Engineer: The target is a sigma-70 family RNA polymerase sigma factor from uncultured Bacteroides sp., possibly just one domain of it.

Target sequence: MINLILWRCTKKNLSYQDVEKEYEAADLQDFIDKLINELPLRCQEIFNMSRKQNLSYKEIAQSLQISEKTVENQINTALEYLKKNLLLLIAFM

Starting minibinder: PSSKKMIIALANFLLNLIKQVIVDDDDDDDDDDDDDDIEEEKKEKDGDLLILNVAMEILLALKPKFEKAGLKGLWKRIMKAIRKKKRKARKKAQ

Backbone model:
Amino acid sequence: MINLILWRCTKKNLSYQDVEKEYEAADLQDFIDKLINELPLRCQEIFNMSRKQNLSYKEIAQSLQISEKTVENQINTALEYLKKNLLLLIAFM
Amino acid sequence: PSSKKMIIALANFLLNLIKQVIVDDDDDDDDDDDDDDIEEEKKEKDGDLLILNVAMEILLALKPKFEKAGLKGLWKRIMKAIRKKKRKARKKAQ
Repeated sequence: MINLILWRCTKKNLSYQDVEKEYEAADLQDFIDKLINELPLRCQEIFNMSRKQNLSYKEIAQSLQISEKTVENQINTALEYLKKNLLLLIAFM
Repeated sequence: PSSKKMIIALANFLLNLIKQVIVDDDDDDDDDDDDDDIEEEKKEKDGDLLILNVAMEILLALKPKFEKAGLKGLWKRIMKAIRKKKRKARKKAQ
């Protein structure tokens, strides 16, 4: 479960044949990381505090001096963005 | 061919996404086979349910791909894990 797959999302500069049979979880993780990097910086920060540092919404709210509702809204924004893009990926599979 | 690997990668992503939802290890793997999903909606302020609902939507979209790849059993096990965590998250909120 620790192996994350990298998803190739920019293949413009990799000119010879893309080998999808070699792709593993790392390709997906790279795709997801790029999606997260497209979010506003505050949203990225809050999402990473929750997902990578395992901070509760209350702890995040206290650390950033914002309401728990705002933290919840930002996490939801990040999750909805990921969901929308992953659903598109699935549709093109 | 390679779509099976991507399906498995998405499965691992979903499992990692729900991993941080606080659920102790339970051994009731098959107690809740089918709940109907007709439970009335409750307003929960718990962020855990937000994560689980997103994971469920993604997993539901994956169902045809899992079936085509011969992975329906895996799909059902992940869905059961998500529903189990949702049930426990609701009980914790009580």

Every structure and outcome here is a computed prediction, and none comes from an assay.

What do Leu15→Met and Leu62→Glu do to the starting binder?

Analyst: They are expected to hurt badly, and the variant cannot be placed reliably. Leu15 has no lasting contact, but Leu62, in the binder's second helix, rests against target Ile90. A charge beside that hydrophobic residue is the likelier culprit. The starting design remains the current lead.

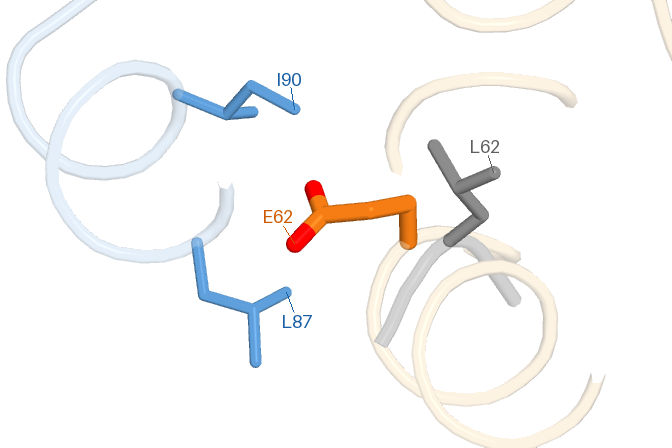
Leu62→Glu near target Leu87 and Ile90, with the old side chain gray, the new one orange and target residues blue. Each close-up shows one of several predicted models, with close polar atoms joined by dashes; the text counts only contacts that most of the models share.

Engineer: What about Ala9→Leu and Asn16→Trp, in the first helix?

Analyst: That variant is predicted to bind worse. Leu9 adds target Ala25 to its Leu28 contact, and Trp16 leans on target Arg51 while keeping the backbone hydrogen bond. But the binder moves, and its Gln20 loses a hydrogen bond to target Asn54. The extra bulk may fit poorly.

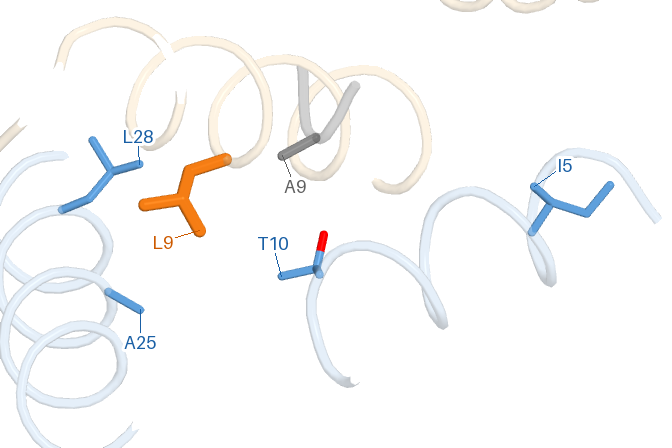
Ala9→Leu with target Ala25 and Leu28.

Engineer: And Phe13→Arg with Lys65→Leu?

Analyst: Predicted binding is far worse, with no dependable placement. Phe13 sits against target Leu28, Ile32 and Leu86, an oily patch ill suited to arginine. Lys65 lies along target Ile90 and Met93 and hydrogen-bonds to the latter's backbone, which a leucine side chain cannot do. Either loss could matter.

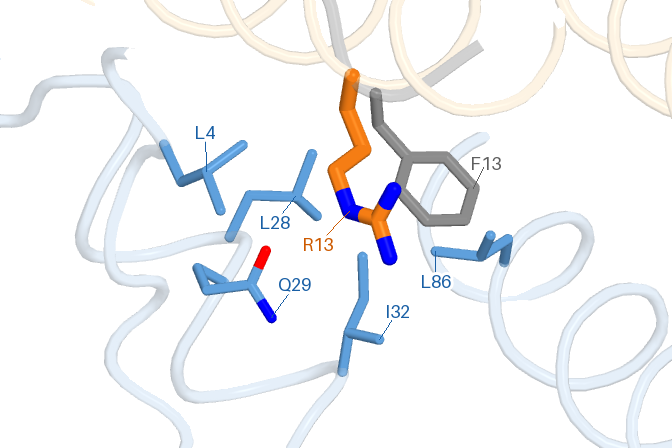
Phe13→Arg overlaid near target Leu28, Ile32 and Leu86.

Engineer: Suppose the pair is Phe13→Glu and Asn16→Thr.

Analyst: This is expected to hurt. Glu13 still reaches target Leu28 and Ile32 but loses Leu86, and Thr16 gives up the backbone bond to target Arg51, only grazing Asn3. The binder shifts, breaking its Gln20 bond to target Asn54. Charge on the oily patch plausibly contributes.

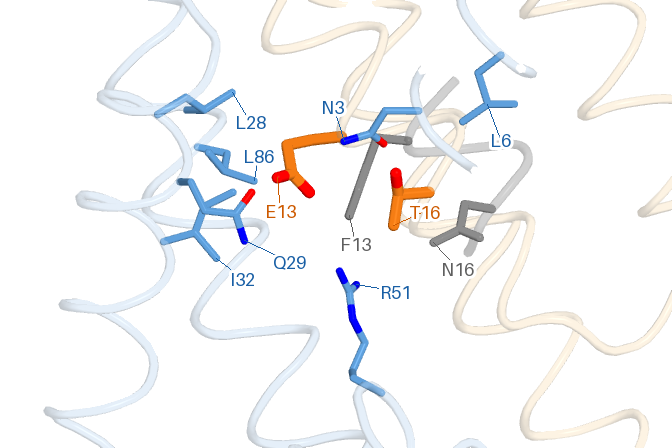
Phe13→Glu and Asn16→Thr with target Asn3, Leu28, Ile32 and Arg51.

Engineer: How do Leu17→Met and Lys19→Asn fare?

Analyst: Predicted binding is about the same, so neither is kept. Position 19 stays off the target. Met17 loses leucine's backbone bond to target Arg51, and the binder's Gln20 lets go of target Asn54, suggesting those bonds are dispensable.

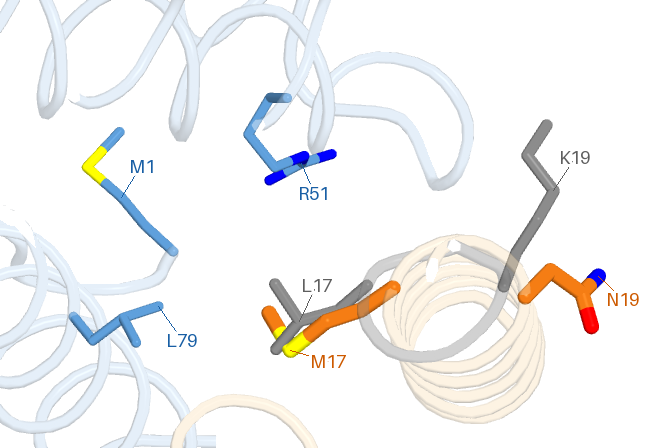
Leu17→Met and Lys19→Asn with target Arg51 and Leu79.

Engineer: What happens with Lys43→Ile and Leu50→Phe, in the second helix?

Analyst: The variant is predicted to bind better and becomes the current lead. Leu50 touches target Glu72 and Asn76, whereas Phe50 spans Asn76, Leu79 and Glu80. The binder resettles, losing its Gln20 bond to target Asn54. Position 43 makes no stable contact either way, so the ring reaching hydrophobic Leu79 is the likelier benefit, though the mutations come together.

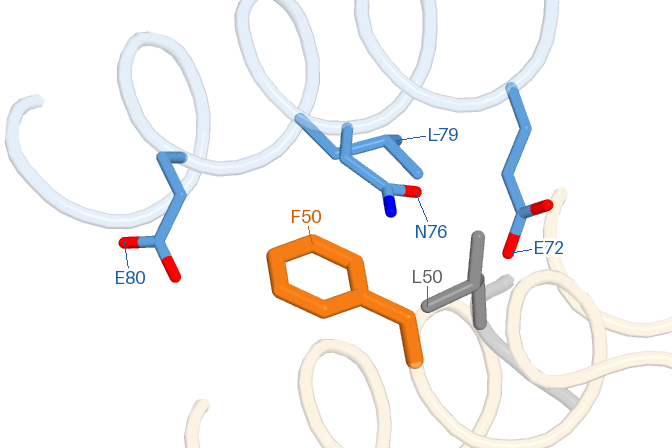
Leu50→Phe with target Glu72, Asn76, Leu79 and Glu80.

Engineer: From there, what about Ile7→Arg and Phe50→Leu?

Analyst: A large drop in binding is predicted. Arg7 still touches target Met93, but Leu50 holds only target Asn76. As the binder moves, its Met6 leaves target Met93 and the hydrogen bonds around target Ser50 and Arg51 rearrange. This fits a role for the ring, although the new charge may also cost something.

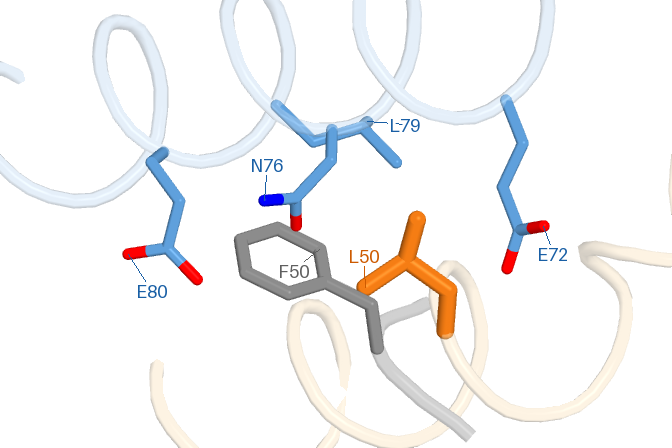
Phe50→Leu with target Asn76, Leu79 and Glu80.

Engineer: And Phe13→Ile together with Lys65→Met?

Analyst: They are expected to hurt severely, leaving the binder's position uncertain. In the current lead, Phe13 meets target Ile32 and Leu86, and shorter, branched isoleucine may not fill that space. Methionine also lacks the amine Lys65 offers the backbone of target Met93, so the blame cannot be divided.

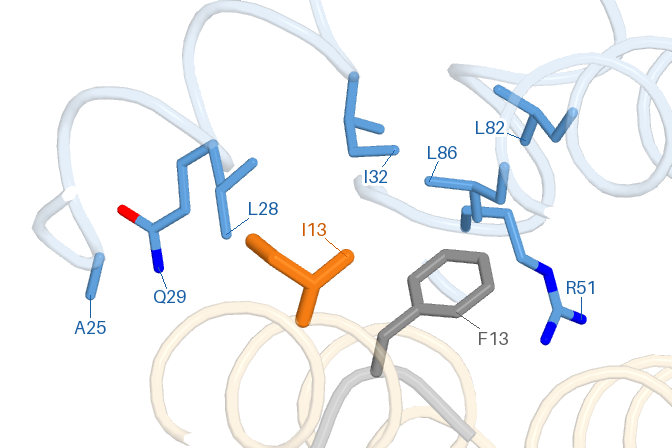
Phe13→Ile with target Ile32 and Leu86.

Engineer: What comes of Gly47→Leu and Phe50→Ile?

Analyst: This variant is predicted to bind worse. In a shifted arrangement, Leu47 meets target Tyr57 and Ile75 but loses glycine's backbone bond to Glu72. Ile50 keeps only target Asn76. Like leucine, it seems too short to reach Leu79 and Glu80.

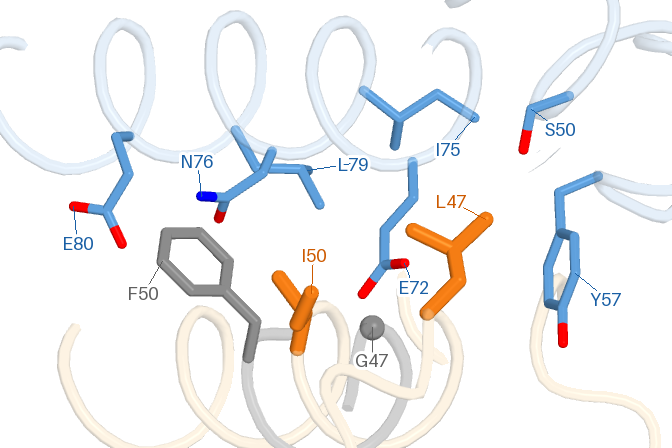
Gly47→Leu and Phe50→Ile with target Tyr57, Ile75, Asn76 and Leu79.

Engineer: Do Asn16→Lys and Lys45→Arg matter?

Analyst: Little change in binding is expected, though the binder moves. Lys16 keeps the bond to target Arg51, which as a backbone interaction need not depend on asparagine. Position 45 stays clear of the target.

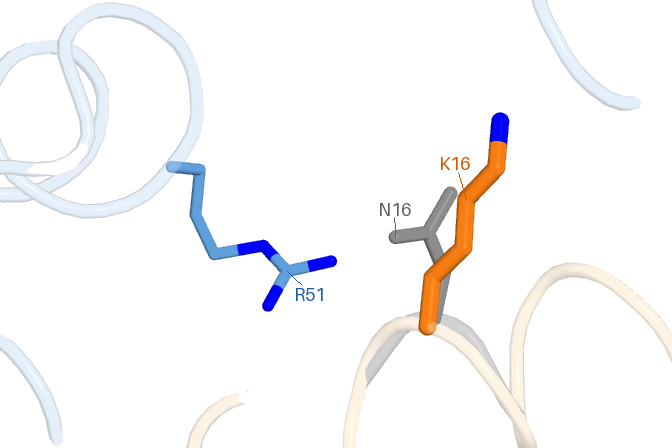
Asn16→Lys beside target Arg51.

Engineer: How about Phe13→Tyr with Asp46→Asn?

Analyst: Predicted binding stays level, and the current lead stands. With the binder repositioned, Tyr13 keeps target Ile32 and trades Leu86 for Leu82, suggesting that another aromatic ring can serve. Asn46 removes a negative charge near target Glu72 but hardly contacts it.

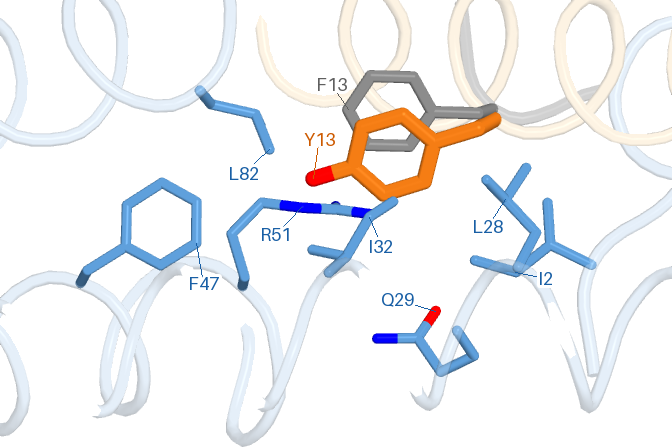
Phe13→Tyr overlaid near target Ile32 and Leu82.

Engineer: And Asp46→Asn paired with Asp37→Glu?

Analyst: Again, no real difference is predicted. The binder shifts, and position 37 has no lasting contact with either acid. Removing the like charge beside target Glu72 brings no gain in either pairing, so that repulsion is probably mild.

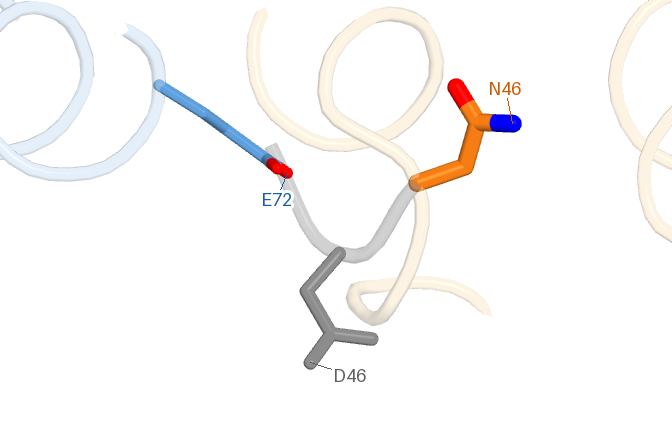
Asp46→Asn beside target Glu72.

Engineer: What do Lys4→Glu and Lys5→Ala do?

Analyst: They are expected to be neutral. Neither lysine, at the start of the first helix, holds the target in the current lead. After a shift, Ala5 touches target Glu24, apparently to little effect, while Glu4 stays free.

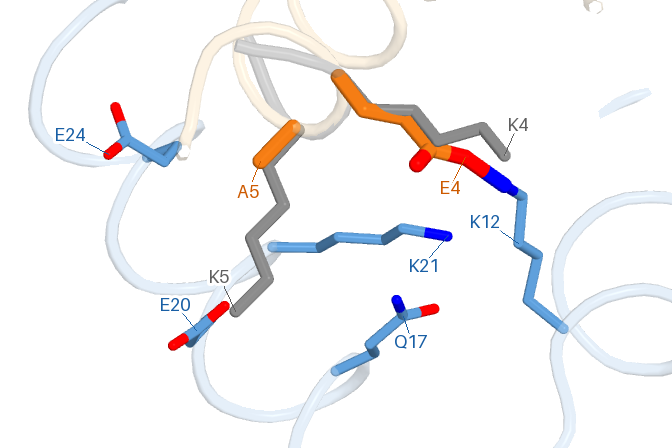
Lys4→Glu and Lys5→Ala overlaid near target Lys21 and Glu24.

Engineer: What about Lys5→Glu with Leu10→His?

Analyst: The pair is predicted to bind much worse, and no trustworthy complex emerges. Leu10 lies against target Leu28 and Met93, where polar histidine probably fits badly. Lys5 has no firm contact to lose, though glutamate there might repel nearby target acids.

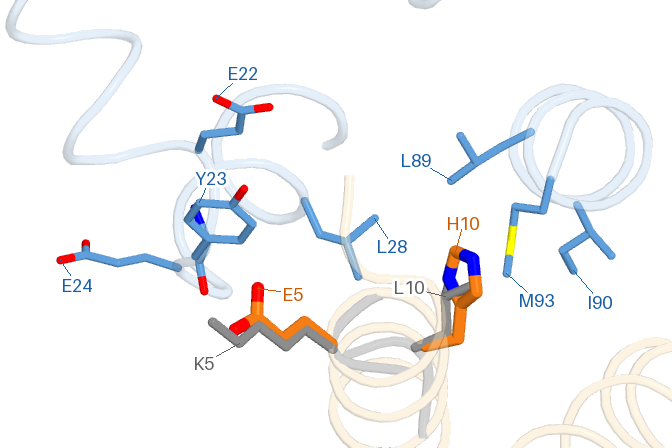
Lys5→Glu and Leu10→His overlaid near target Glu22, Glu24, Leu28 and Met93.

Engineer: And Glu40→Ser with Glu44→Gln, in the second helix?

Analyst: These are expected to help, and the variant becomes the current lead. Neither glutamate engages the target, but Ser40 hydrogen-bonds to target Glu68, and Gln44 rests on target Tyr57 and bonds to its backbone. The binder also shifts, its Asp37 forming a salt bridge with target Lys58 and its Ile43 meeting target Glu72. Replacing acids with neutral hydrogen-bond donors plausibly lets this stretch approach the target's glutamates, though neither mutation is isolated.

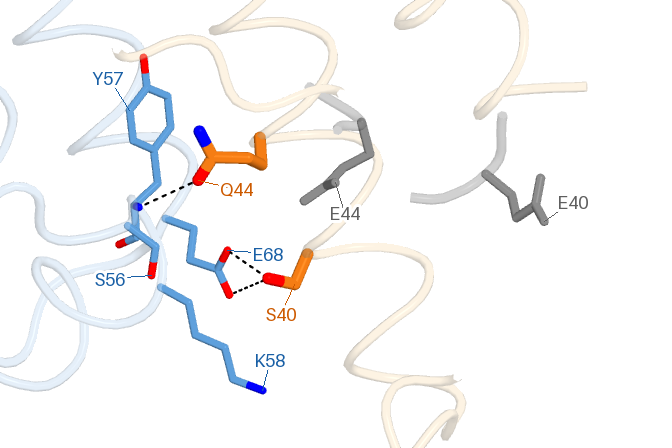
Glu40→Ser and Glu44→Gln overlaid near target Tyr57, Lys58 and Glu68.

Engineer: Further along that helix, what of Ile58→Phe and Leu62→Phe?

Analyst: They are expected to hurt considerably. Phe58 adds target Leu86 and Leu87 to its Lys83 contact, and Phe62 adds Leu87 to Ile90. However, the binder's Leu10 loses target Leu28 and Met93, and its Ala61 loses target Ile90, while its Lys5 picks up target Glu24. The rings may wedge the neighboring surfaces apart.

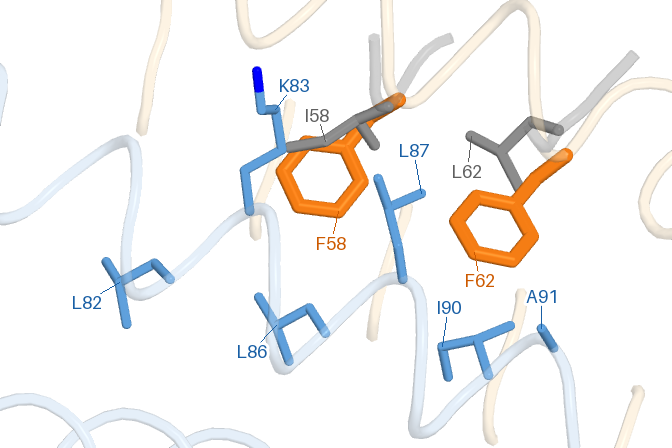
Ile58→Phe and Leu62→Phe with target Lys83, Leu86, Leu87 and Ile90.

Engineer: How do Ile8→Glu and Ile22→Lys compare?

Analyst: The variant is predicted to bind about as well as the current lead. Position 8, in the first helix, and position 22, in a loop, stay off the target, which probably explains why charges are tolerated.

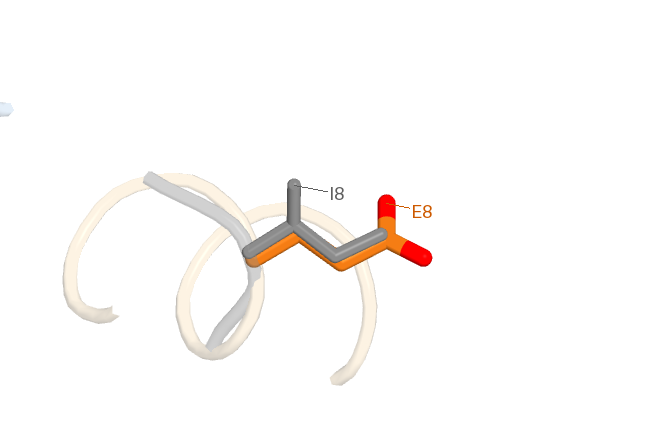
Ile8→Glu, with no target residue close enough to draw.

Engineer: And Ser2→Pro with Ser3→Met?

Analyst: Expected binding is essentially unchanged. Pro2 stays free, as the serine does. Met3 gains a contact with target Met93, but this addition at the binder's tip brings no evident benefit.

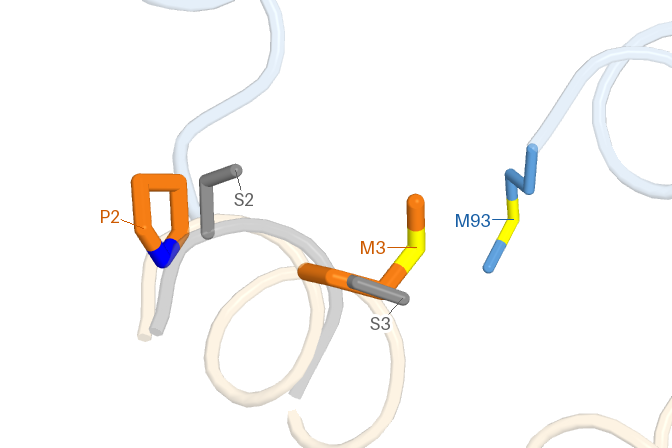
Ser2→Pro and Ser3→Met with target Met93.

Engineer: What about Leu17→Met with Gly70→Ser?

Analyst: They are expected neither to help nor to hurt, and are not kept. Leucine and methionine at 17 both just brush target Arg51 and Leu79, and loop position 70 remains away from the interface.

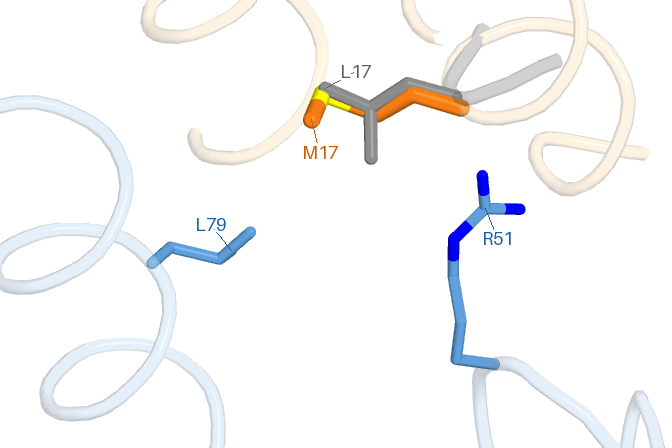
Leu17→Met with target Arg51 and Leu79.

Engineer: Which design comes out best overall?

Analyst: The one carrying Glu40→Ser, Lys43→Ile, Glu44→Gln and Leu50→Phe. It is predicted to bind far better than the start, with a confidently modelled interface.

Final sequence: PSSKKMIIALANFLLNLIKQVIVDDDDDDDDDDDDDDIESEKIQKDGDLFILNVAMEILLALKPKFEKAGLKGLWKRIMKAIRKKKRKARKKAQ

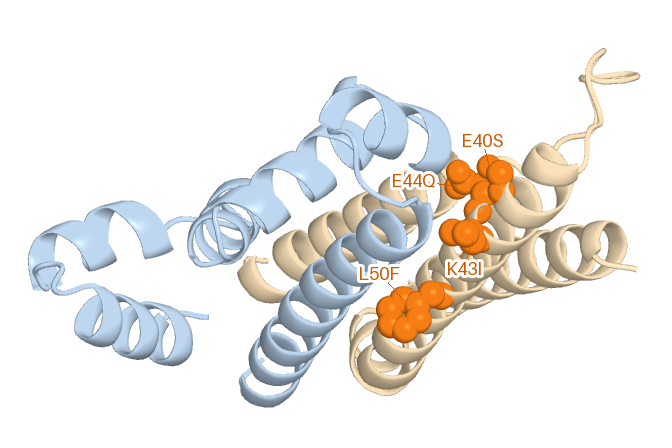
The whole final complex, with the target pale blue, the binder pale orange and side chains differing from the start as orange spheres.

Engineer: So what does this target want from a binder?

Analyst: The predictions favor hydrophobic side chains along the binder's first helix: Met6 and Leu10 against target Leu28 and Met93, and an aromatic ring at 13 against target Ile32 and Leu86. The binder's Gln20 supplies hydrogen bonds around target Arg51.

On the second helix, they favor phenylalanine at 50, reaching target Leu79, and neutral polar residues at 40 and 44 facing target Glu68 and Tyr57. The binder's Asp37 and Glu57 pair with target Lys58 and Lys83. Moderately sized Ile58 and Leu62 fit against target Lys83 and Ile90, with the binder's Lys65 bonding to the backbone of target Met93.

Because the mutations come in pairs, the cautions are inferences. The predictions argue against histidine at 10, charge at 13 or 62, smaller aliphatic residues at 13 or 50, replacing Lys65 along with Phe13, and paired bulky substitutions at 9 and 16 or at 58 and 62, where extra contacts come with weaker predicted binding.